# Designing a minibinder against a putative pre-16S rRNA nuclease

The target is a bacterial protein annotated as a putative pre-16S rRNA nuclease. The site is a largely hydrophobic helix face, bordered by a short strand and by loops.

Target sequence: MPCRKLGGGILPGDHRRKGSMGRVMGLDVGTKTIGIAISDPDQRLASPIQTLSRRSVRIDTARLQALADERGIAAVVVGMPFELDGSEGRSARLARQVGEALGELTGLPIRYVDERYSSVEAERQLIAVDMSRRRRRQVIDQAAAVLILQSYLDYPEIADGV

Starting binder, 71 residues: MSKRERRSKEAAEFAARNVAKYERVIRTSKDREQVRGARLVLRYIYRKYGRLLRRFGYHKVLKRLRRYINQ

In silico complex, binder last:
Amino acid sequence: MPCRKLGGGILPGDHRRKGSMGRVMGLDVGTKTIGIAISDPDQRLASPIQTLSRRSVRIDTARLQALADERGIAAVVVGMPFELDGSEGRSARLARQVGEALGELTGLPIRYVDERYSSVEAERQLIAVDMSRRRRRQVIDQAAAVLILQSYLDYPEIADGV
Amino acid sequence: MSKRERRSKEAAEFAARNVAKYERVIRTSKDREQVRGARLVLRYIYRKYGRLLRRFGYHKVLKRLRRYINQ
Repeated sequence: MPCRKLGGGILPGDHRRKGSMGRVMGLDVGTKTIGIAISDPDQRLASPIQTLSRRSVRIDTARLQALADERGIAAVVVGMPFELDGSEGRSARLARQVGEALGELTGLPIRYVDERYSSVEAERQLIAVDMSRRRRRQVIDQAAAVLILQSYLDYPEIADGV
Repeated sequence: MSKRERRSKEAAEFAARNVAKYERVIRTSKDREQVRGARLVLRYIYRKYGRLLRRFGYHKVLKRLRRYINQ
């Protein structure tokens, strides 16, 4: 937009990158499922969308491409579940594999966000109370994808900066 | 403080900020699906970050989060 771009618009490292047009898709890639979140077009709020059951990288990325086309996705953020020591374990390699394949297939920019913020001390009793085990996992995957995406929307500079 | 402890504190701060953000969505959004998504995220934060929030003194945040775990 001309008035926002005039002289004081976007600069290298500009904090206003967040106002870019287009939705961002966030992914929590697991061995059995992929949790999916998307942002609004103004990239302010992440919302849960769905969980995919994993088949193969080729099939999964084709399904993600179809969703990205349908929703007008401009960029993808993938959570990286690094080991506590910062190395890439099996889960991180799976996430990177999906991200790289999706980027190759779609040409979309793919960003990676470090998930090593906390130890997992979830209260198991709460999980058992609310819903069936399958439904609980789907909800968990989508919510994880939301927080992965929201961390990027709030602080885009954390992507790939591990 | 160690690198591991620093990361844990940052994770608690991140969780607390997102509690406030999604609580605001519930208070202000007219979109029922957006509100439903926000409640889902708040329940997840309680499950995933509850002990961390307690460890770093976010007791009022935890008290507010408990309202969503039985929904």

In the starting complex, F14 and N18 on binder helix 1 lie against target L147, while binder K21, Y22 and V25 gather around target L45. Helix 2 sets L40, V41, Y44 and I45 along the target's helix face. All structures and binding effects described here are predictions, and none is an experimental finding. Each trial mutates the reference, meaning the best design so far, and is compared with it.

Trial 1. V41A, Y46F and R47H, all on helix 2, make computed binding go down sharply. In the reference, binder V41 rests on target V146, while Y46 and R47 only graze target L126 and I140. The variant cannot be placed reliably on the target. Shortening the valine may remove useful hydrophobic packing, although its effect cannot be separated from the others.

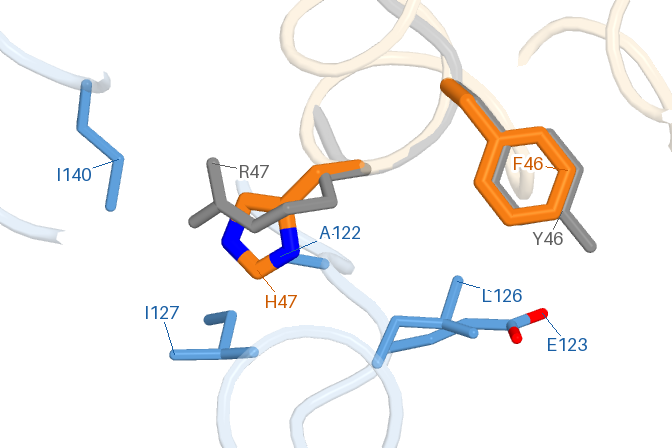
R47H and Y46F laid onto the earlier pose, with old side chains in gray, new ones in orange, and target residues including L126 and I140 in blue. In every panel, a dashed line is a polar contact in that particular model; the text follows the consensus of the predictions, so the two can differ.

Trial 2. With Y22M and K48T, the modelled interface deteriorates severely. Binder Y22 has a double role: it packs against target L45 and V146, and hydrogen-bonds to target Q150 and the A46 backbone. Binder K48 merely brushes the target loop at S119 to E121. No dependable pose emerges, plausibly because methionine is hydrophobic but cannot replace tyrosine's hydroxyl.

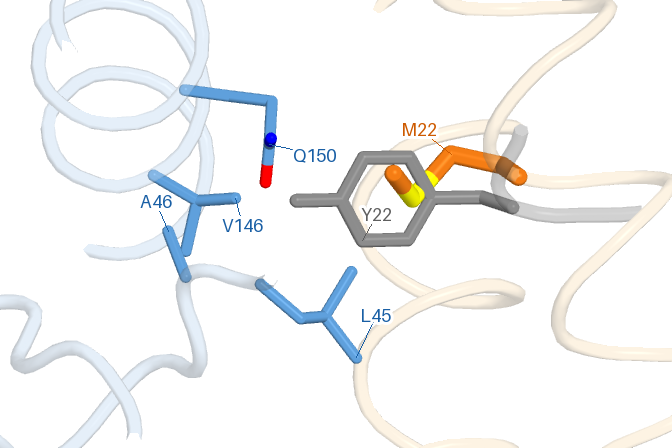
Y22M with target L45, A46, V146 and Q150.

Trial 3. R4Y on helix 1 and Y49A on helix 2 are expected to reduce affinity greatly. Binder R4 lies at the fringe of target L84, and Y49 lightly touches target S118 and L147. Neither replacement holds a steady contact, and the binder shifts. Such faint original contacts do not explain so large a loss.

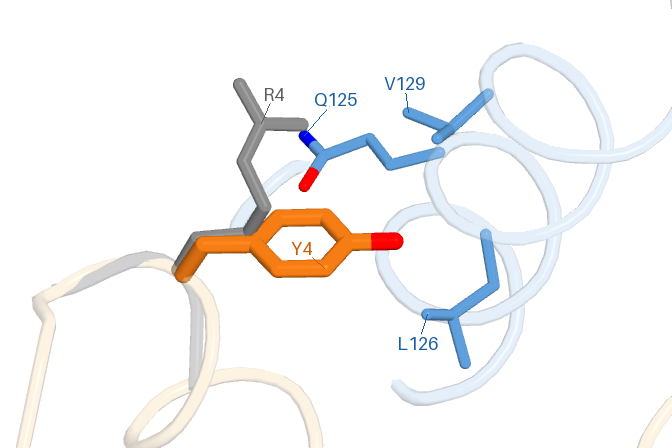
R4Y with target Q125, L126 and V129, the old binder laid onto the new pose.

Trial 4. S8R, R17K and K48Q make computed binding go up. On helix 1, position 8 trades a glancing contact with target Y117 for packing on L126, and position 17 stays at the edge of target Y155. On helix 2, Q48 grazes target E123. The pose shifts, bringing binder V41 onto target P48 and binder L52 onto target L126, and parting binder R7 from the like-charged target R116. Extra packing and less repulsion may both help, but no single mutation can take the credit. All three are carried forward in the new reference.

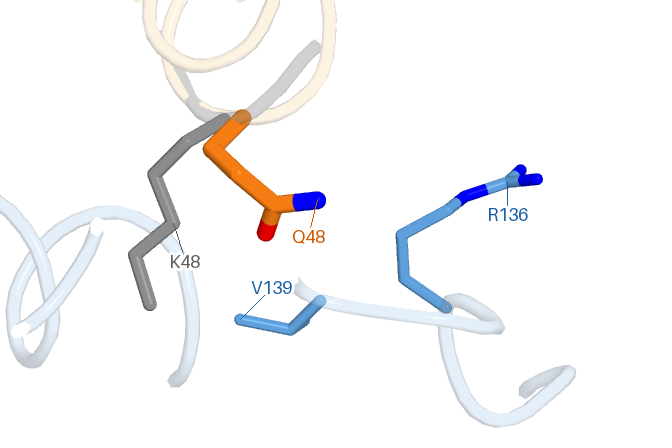
K48Q with target R136 and V139, the old binder laid onto the new pose.

Trial 5. G37V alone causes the modelled interface to deteriorate badly. This helix 2 glycine just reaches target P48, and with valine there the binder finds no convincing placement. Glycine has no side chain, so a likely reading is that the branched valine crowds a spot where the proteins approach closely.

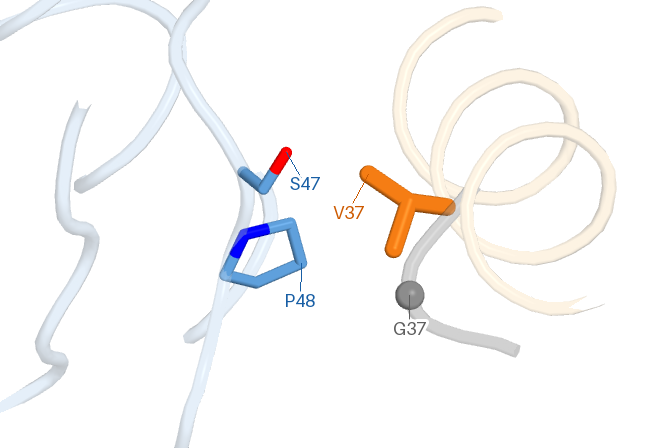
G37V with target S47 and P48.

Trial 6. Under V41W and Y44F, computed binding goes far down. Binder W41 keeps the valine's contacts with target P48 and V146 and adds A143. Binder F44 retains target A143 but leaves A144 and L147 for I127 and V139. The binder moves, and helix 1 gives up contacts at target Y117, S119 and L126 for others at V129 and D130. The bulky tryptophan or the missing hydroxyl may displace it; either way, new contacts need not mean a better fit.

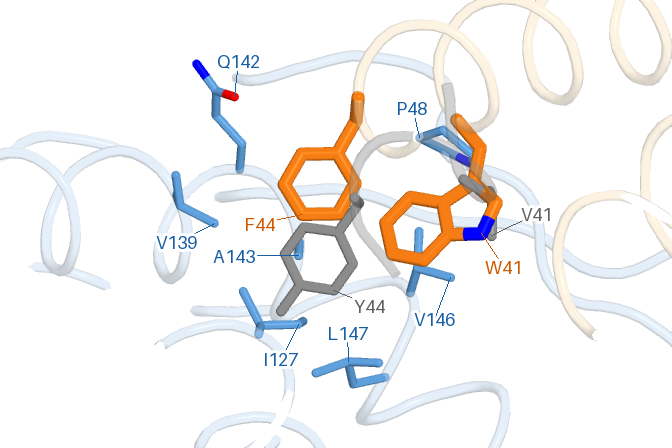
V41W and Y44F with target residues including P48, I127, A143, V146 and L147.

Trial 7. R8L leaves computed binding essentially unchanged. Like the arginine, the leucine lies against target L126, and it also reaches A122. This suggests that nonpolar carbons serve here with or without a positive charge. The reference keeps R8.

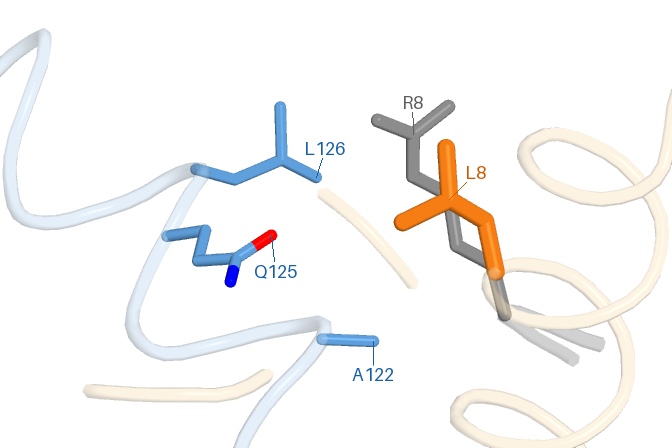
R8L with target A122, Q125 and L126.

Trial 8. The combination of R7M, Y44H and Y49A is expected to reduce affinity drastically. In the reference, binder R7 leans on target Y117, and binder Y44 covers target A143, A144 and L147. Binder Y49 now packs against target S119 and L147, with hydrogen bonds to S119 and the V120 backbone. The variant's pose is uncertain, perhaps because both tyrosines give way to smaller residues that cover less of this surface.

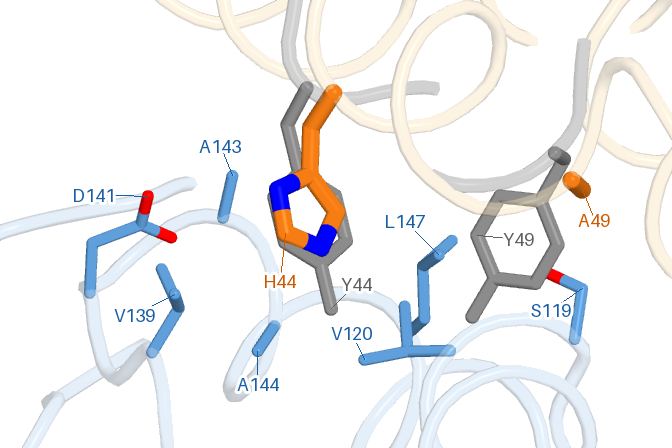
Y44H and Y49A with target residues including S119, V120, A143, A144 and L147.

Trial 9. K21W with R51Y sends computed binding steeply down. Binder K21 lays its chain along target L45 and Q150 and ends in a salt bridge to D154, whereas R51 on helix 2 hardly meets target I127. No reliable complex is predicted. Tryptophan cannot form that salt bridge, which makes position 21 the likelier cause.

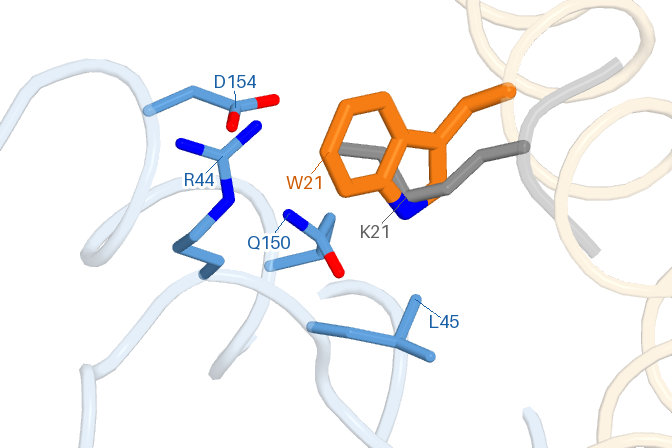
K21W with target R44, L45, Q150 and D154.

Trial 10. With K17F, the modelled interface deteriorates. The binder's lysine skims target Y155, and the phenylalanine only skims target D154, so direct contacts explain little. A positive side chain may simply suit the neighborhood of an aspartate better than an exposed aromatic ring does.

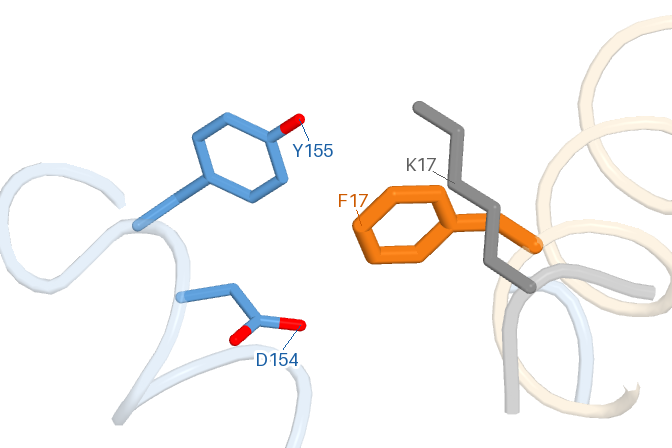
K17F with target D154 and Y155.

Trial 11. Y44E and Q48M together are expected to reduce affinity by a wide margin. Binder Y44 sits on target A143, A144 and L147, while binder Q48 scarcely reaches target E123. The variant has no well-defined pose. Burying a charge without a partner is costly, so glutamate is probably a poor match for this nonpolar patch.

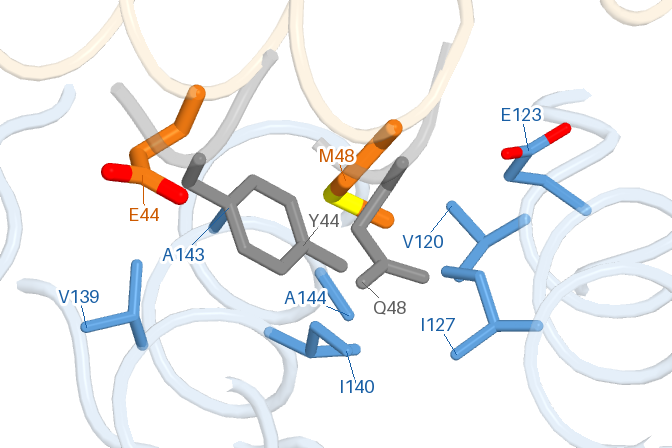
Y44E and Q48M with target residues including E123, I140, A143 and A144.

Trial 12. After R8M, A11Y and R51K, computed binding goes down. Where binder A11 touches target S119, Y11 spreads over target R116, Y117, S119 and A122 and hydrogen-bonds to the R116 backbone. Binder K51 gains a hydrogen bond to the backbone of target D130. However, binder positions 8 and 7 lose their hold on target L126 and Y117, respectively. Those losses, or the cost of fitting a large ring beside the loop, may outweigh the gains.

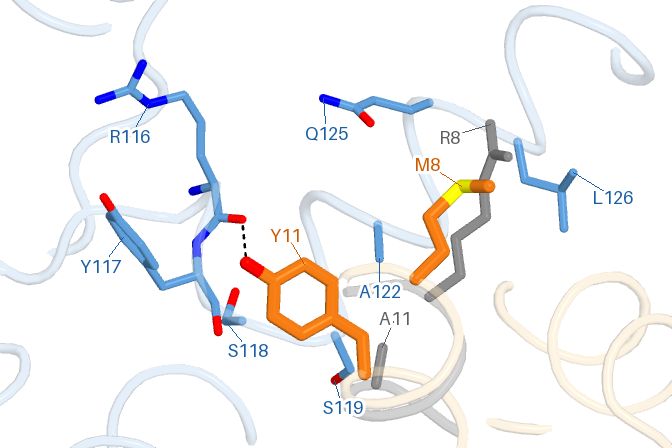
A11Y and R8M with target residues including R116, Y117, S119 and L126.

Trial 13. R7Q, Q34M and Q48Y make the modelled interface deteriorate sharply. Beforehand, binder R7 rests on target Y117, binder Q34 on helix 2 rests on target L45, and binder Q48 is peripheral. Afterward the binder cannot be positioned with confidence, so the contacts do not reveal which mutation is responsible.

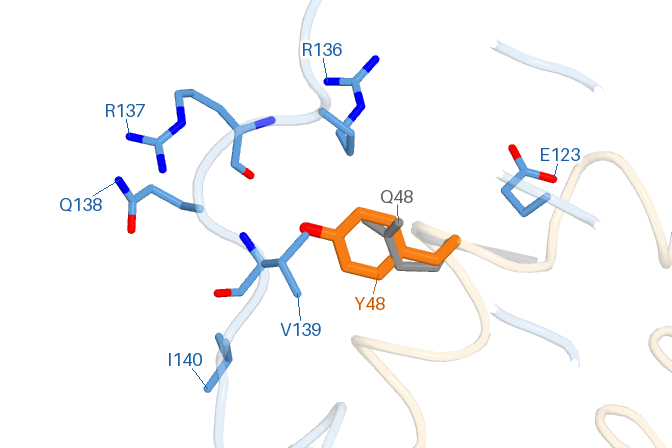
Q48Y laid onto the earlier pose, with target E123 and R136 through I140.

Trial 14. A11Q and L40M are expected to enhance affinity. Binder Q11 goes beyond alanine's contact with target S119, hydrogen-bonding to the backbone of R116 and S119 and packing against Y117. Binder position 40 moves from target A143 to P48 and V139. As the pose shifts, binder F14 and Y49 engage target S118, while binder R8 and L52 leave target L126 and binder V41 leaves target P48. Glutamine's amide plausibly suits the exposed loop backbone, and flexible methionine the space between strand and helix. Neither is tested alone, and both enter the reference.

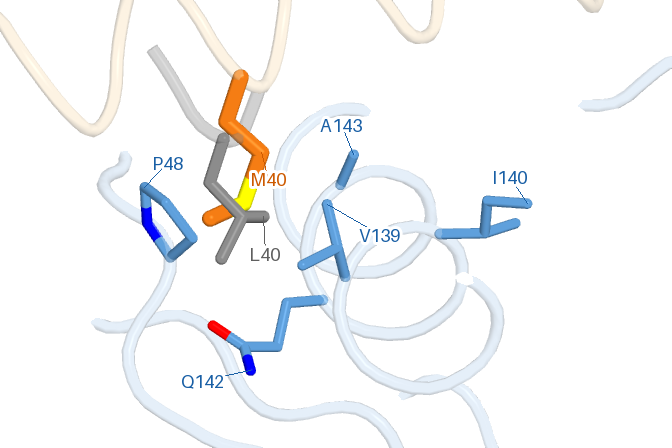
L40M with target P48, V139, I140, Q142 and A143.

Trial 15. With K21R, the modelled interface improves. Arginine preserves the lysine's packing on target L45 and Q150 and its salt bridge to D154. Elsewhere, binder K17 gains a salt bridge to target D154, and binder M40 reaches target Q142. Arginine's broader charged group may settle this end of helix 1 more favorably, though its own partners are unchanged. This variant becomes the reference.

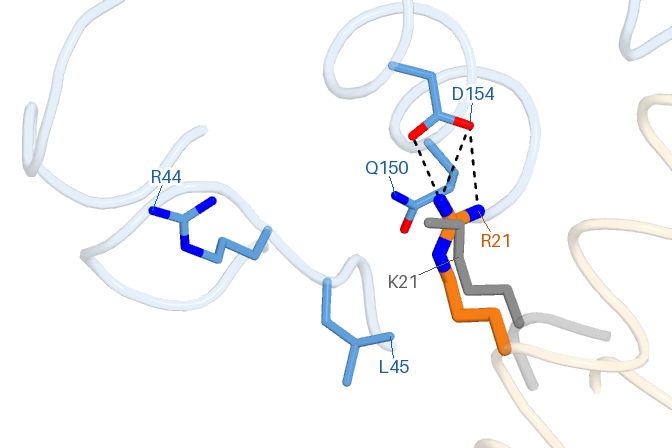
K21R with target R44, L45, Q150 and D154.

Trial 16. R4Y, R8K and L52E bring computed binding down. In the current reference, binder R4 forms a salt bridge with target E121, and L52 on helix 2 lies against target V120. Both contacts vanish, as do several with target Y117, while binder position 8 has no lasting contact before or after. Losing a charge pair and a hydrophobic contact probably loosens the grip on this loop.

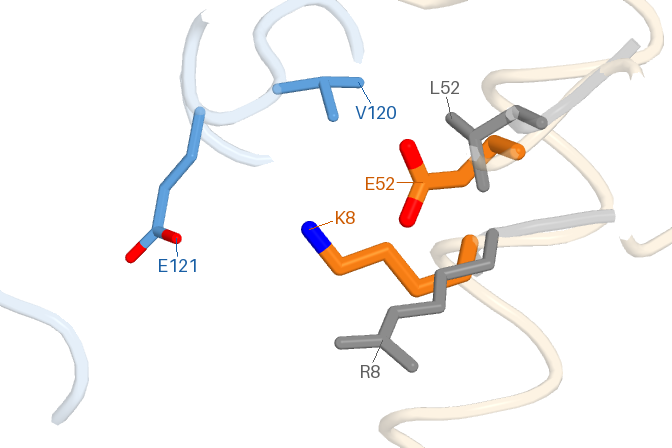
L52E and R8K with target V120 and E121.

Trial 17. R7K, N18S and Y44L are expected to reduce affinity severely. Binder R7 lies against target R116 despite their like charges, binder N18 meets target L147, and binder Y44 spans target I140, A143, A144 and L147. No trustworthy pose remains. The shorter serine and leucine may leave the area around target L147 poorly covered.

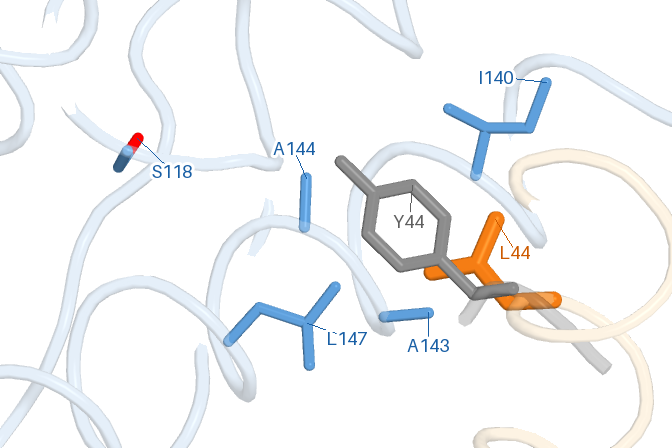
Y44L with target S118, I140, A143, A144 and L147.

Trial 18. With E10R, V25P and Q48Y, the modelled interface deteriorates. On helix 1, position 10 loses its contact with target Y117 and position 25 its contact with target L45. Binder F14 and Y49 also let go of target Y117. Binder Y48 packs on target I127 and I140, more than the glutamine manages, but this does not compensate. Proline lacks a backbone NH and may additionally distort the helix.

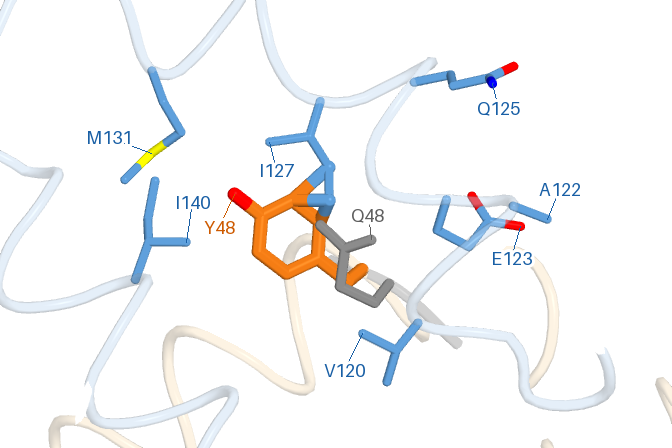
Q48Y with target residues including V120, Q125, I127 and I140.

Trial 19. Q11H, K17I and R21Q drive computed binding far down. In the reference, binder Q11 hydrogen-bonds to the target's loop backbone, and binder K17 and R21 both pair with target D154. The variant cannot be placed reliably. Neither isoleucine nor glutamine can form those salt bridges, and histidine may not reproduce the amide's geometry, so any of these could contribute.

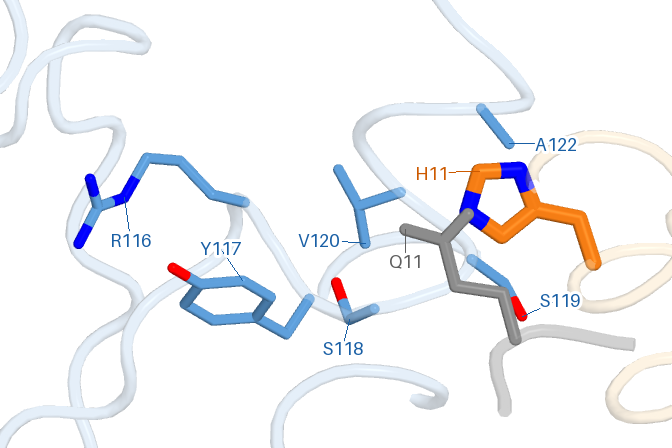
Q11H with target R116 through V120 and A122.

The best design overall comes from trial 15 and carries S8R, A11Q, R17K, K21R, L40M and K48Q. Its computed binding is far better than that of the start, and its interface is predicted with confidence.

Final sequence: MSKRERRRKEQAEFAAKNVARYERVIRTSKDREQVRGARMVLRYIYRQYGRLLRRFGYHKVLKRLRRYINQ

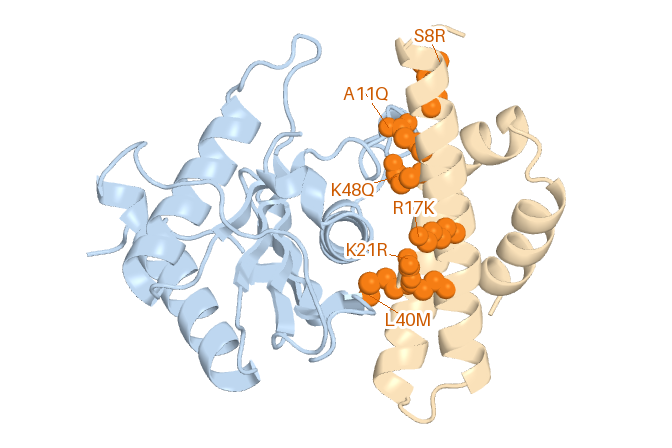
The final complex, with the target in pale blue, the binder in pale orange and side chains that differ from the start as orange spheres.

The predictions favor a binder that covers the target's nonpolar helix face, especially A143, V146 and L147, with aromatic residues at binder positions 14, 44 and 49, supported by N18, a flexible M40 and a compact V41. Beside target L45, they favor binder V25 and Y22, the tyrosine supplying both packing and hydrogen bonds. Every variant that replaces binder Y44 fares much worse, although each also carries other mutations.

Around this core, the predictions favor polar partners: positive side chains at binder positions 17 and 21 facing target D154, with arginine preferred at 21, and binder R4 facing target E121. Along the target loop from R116 to V120, they favor backbone hydrogen bonds from binder Q11 and Y49 and hydrophobic packing from L52. Single mutations argue against valine in place of binder G37 and phenylalanine at 17. Combined mutations suggest, less firmly, avoiding negative charge at binder positions 44 and 52, a change of size at 41, loss of charge at 21 and proline at 25.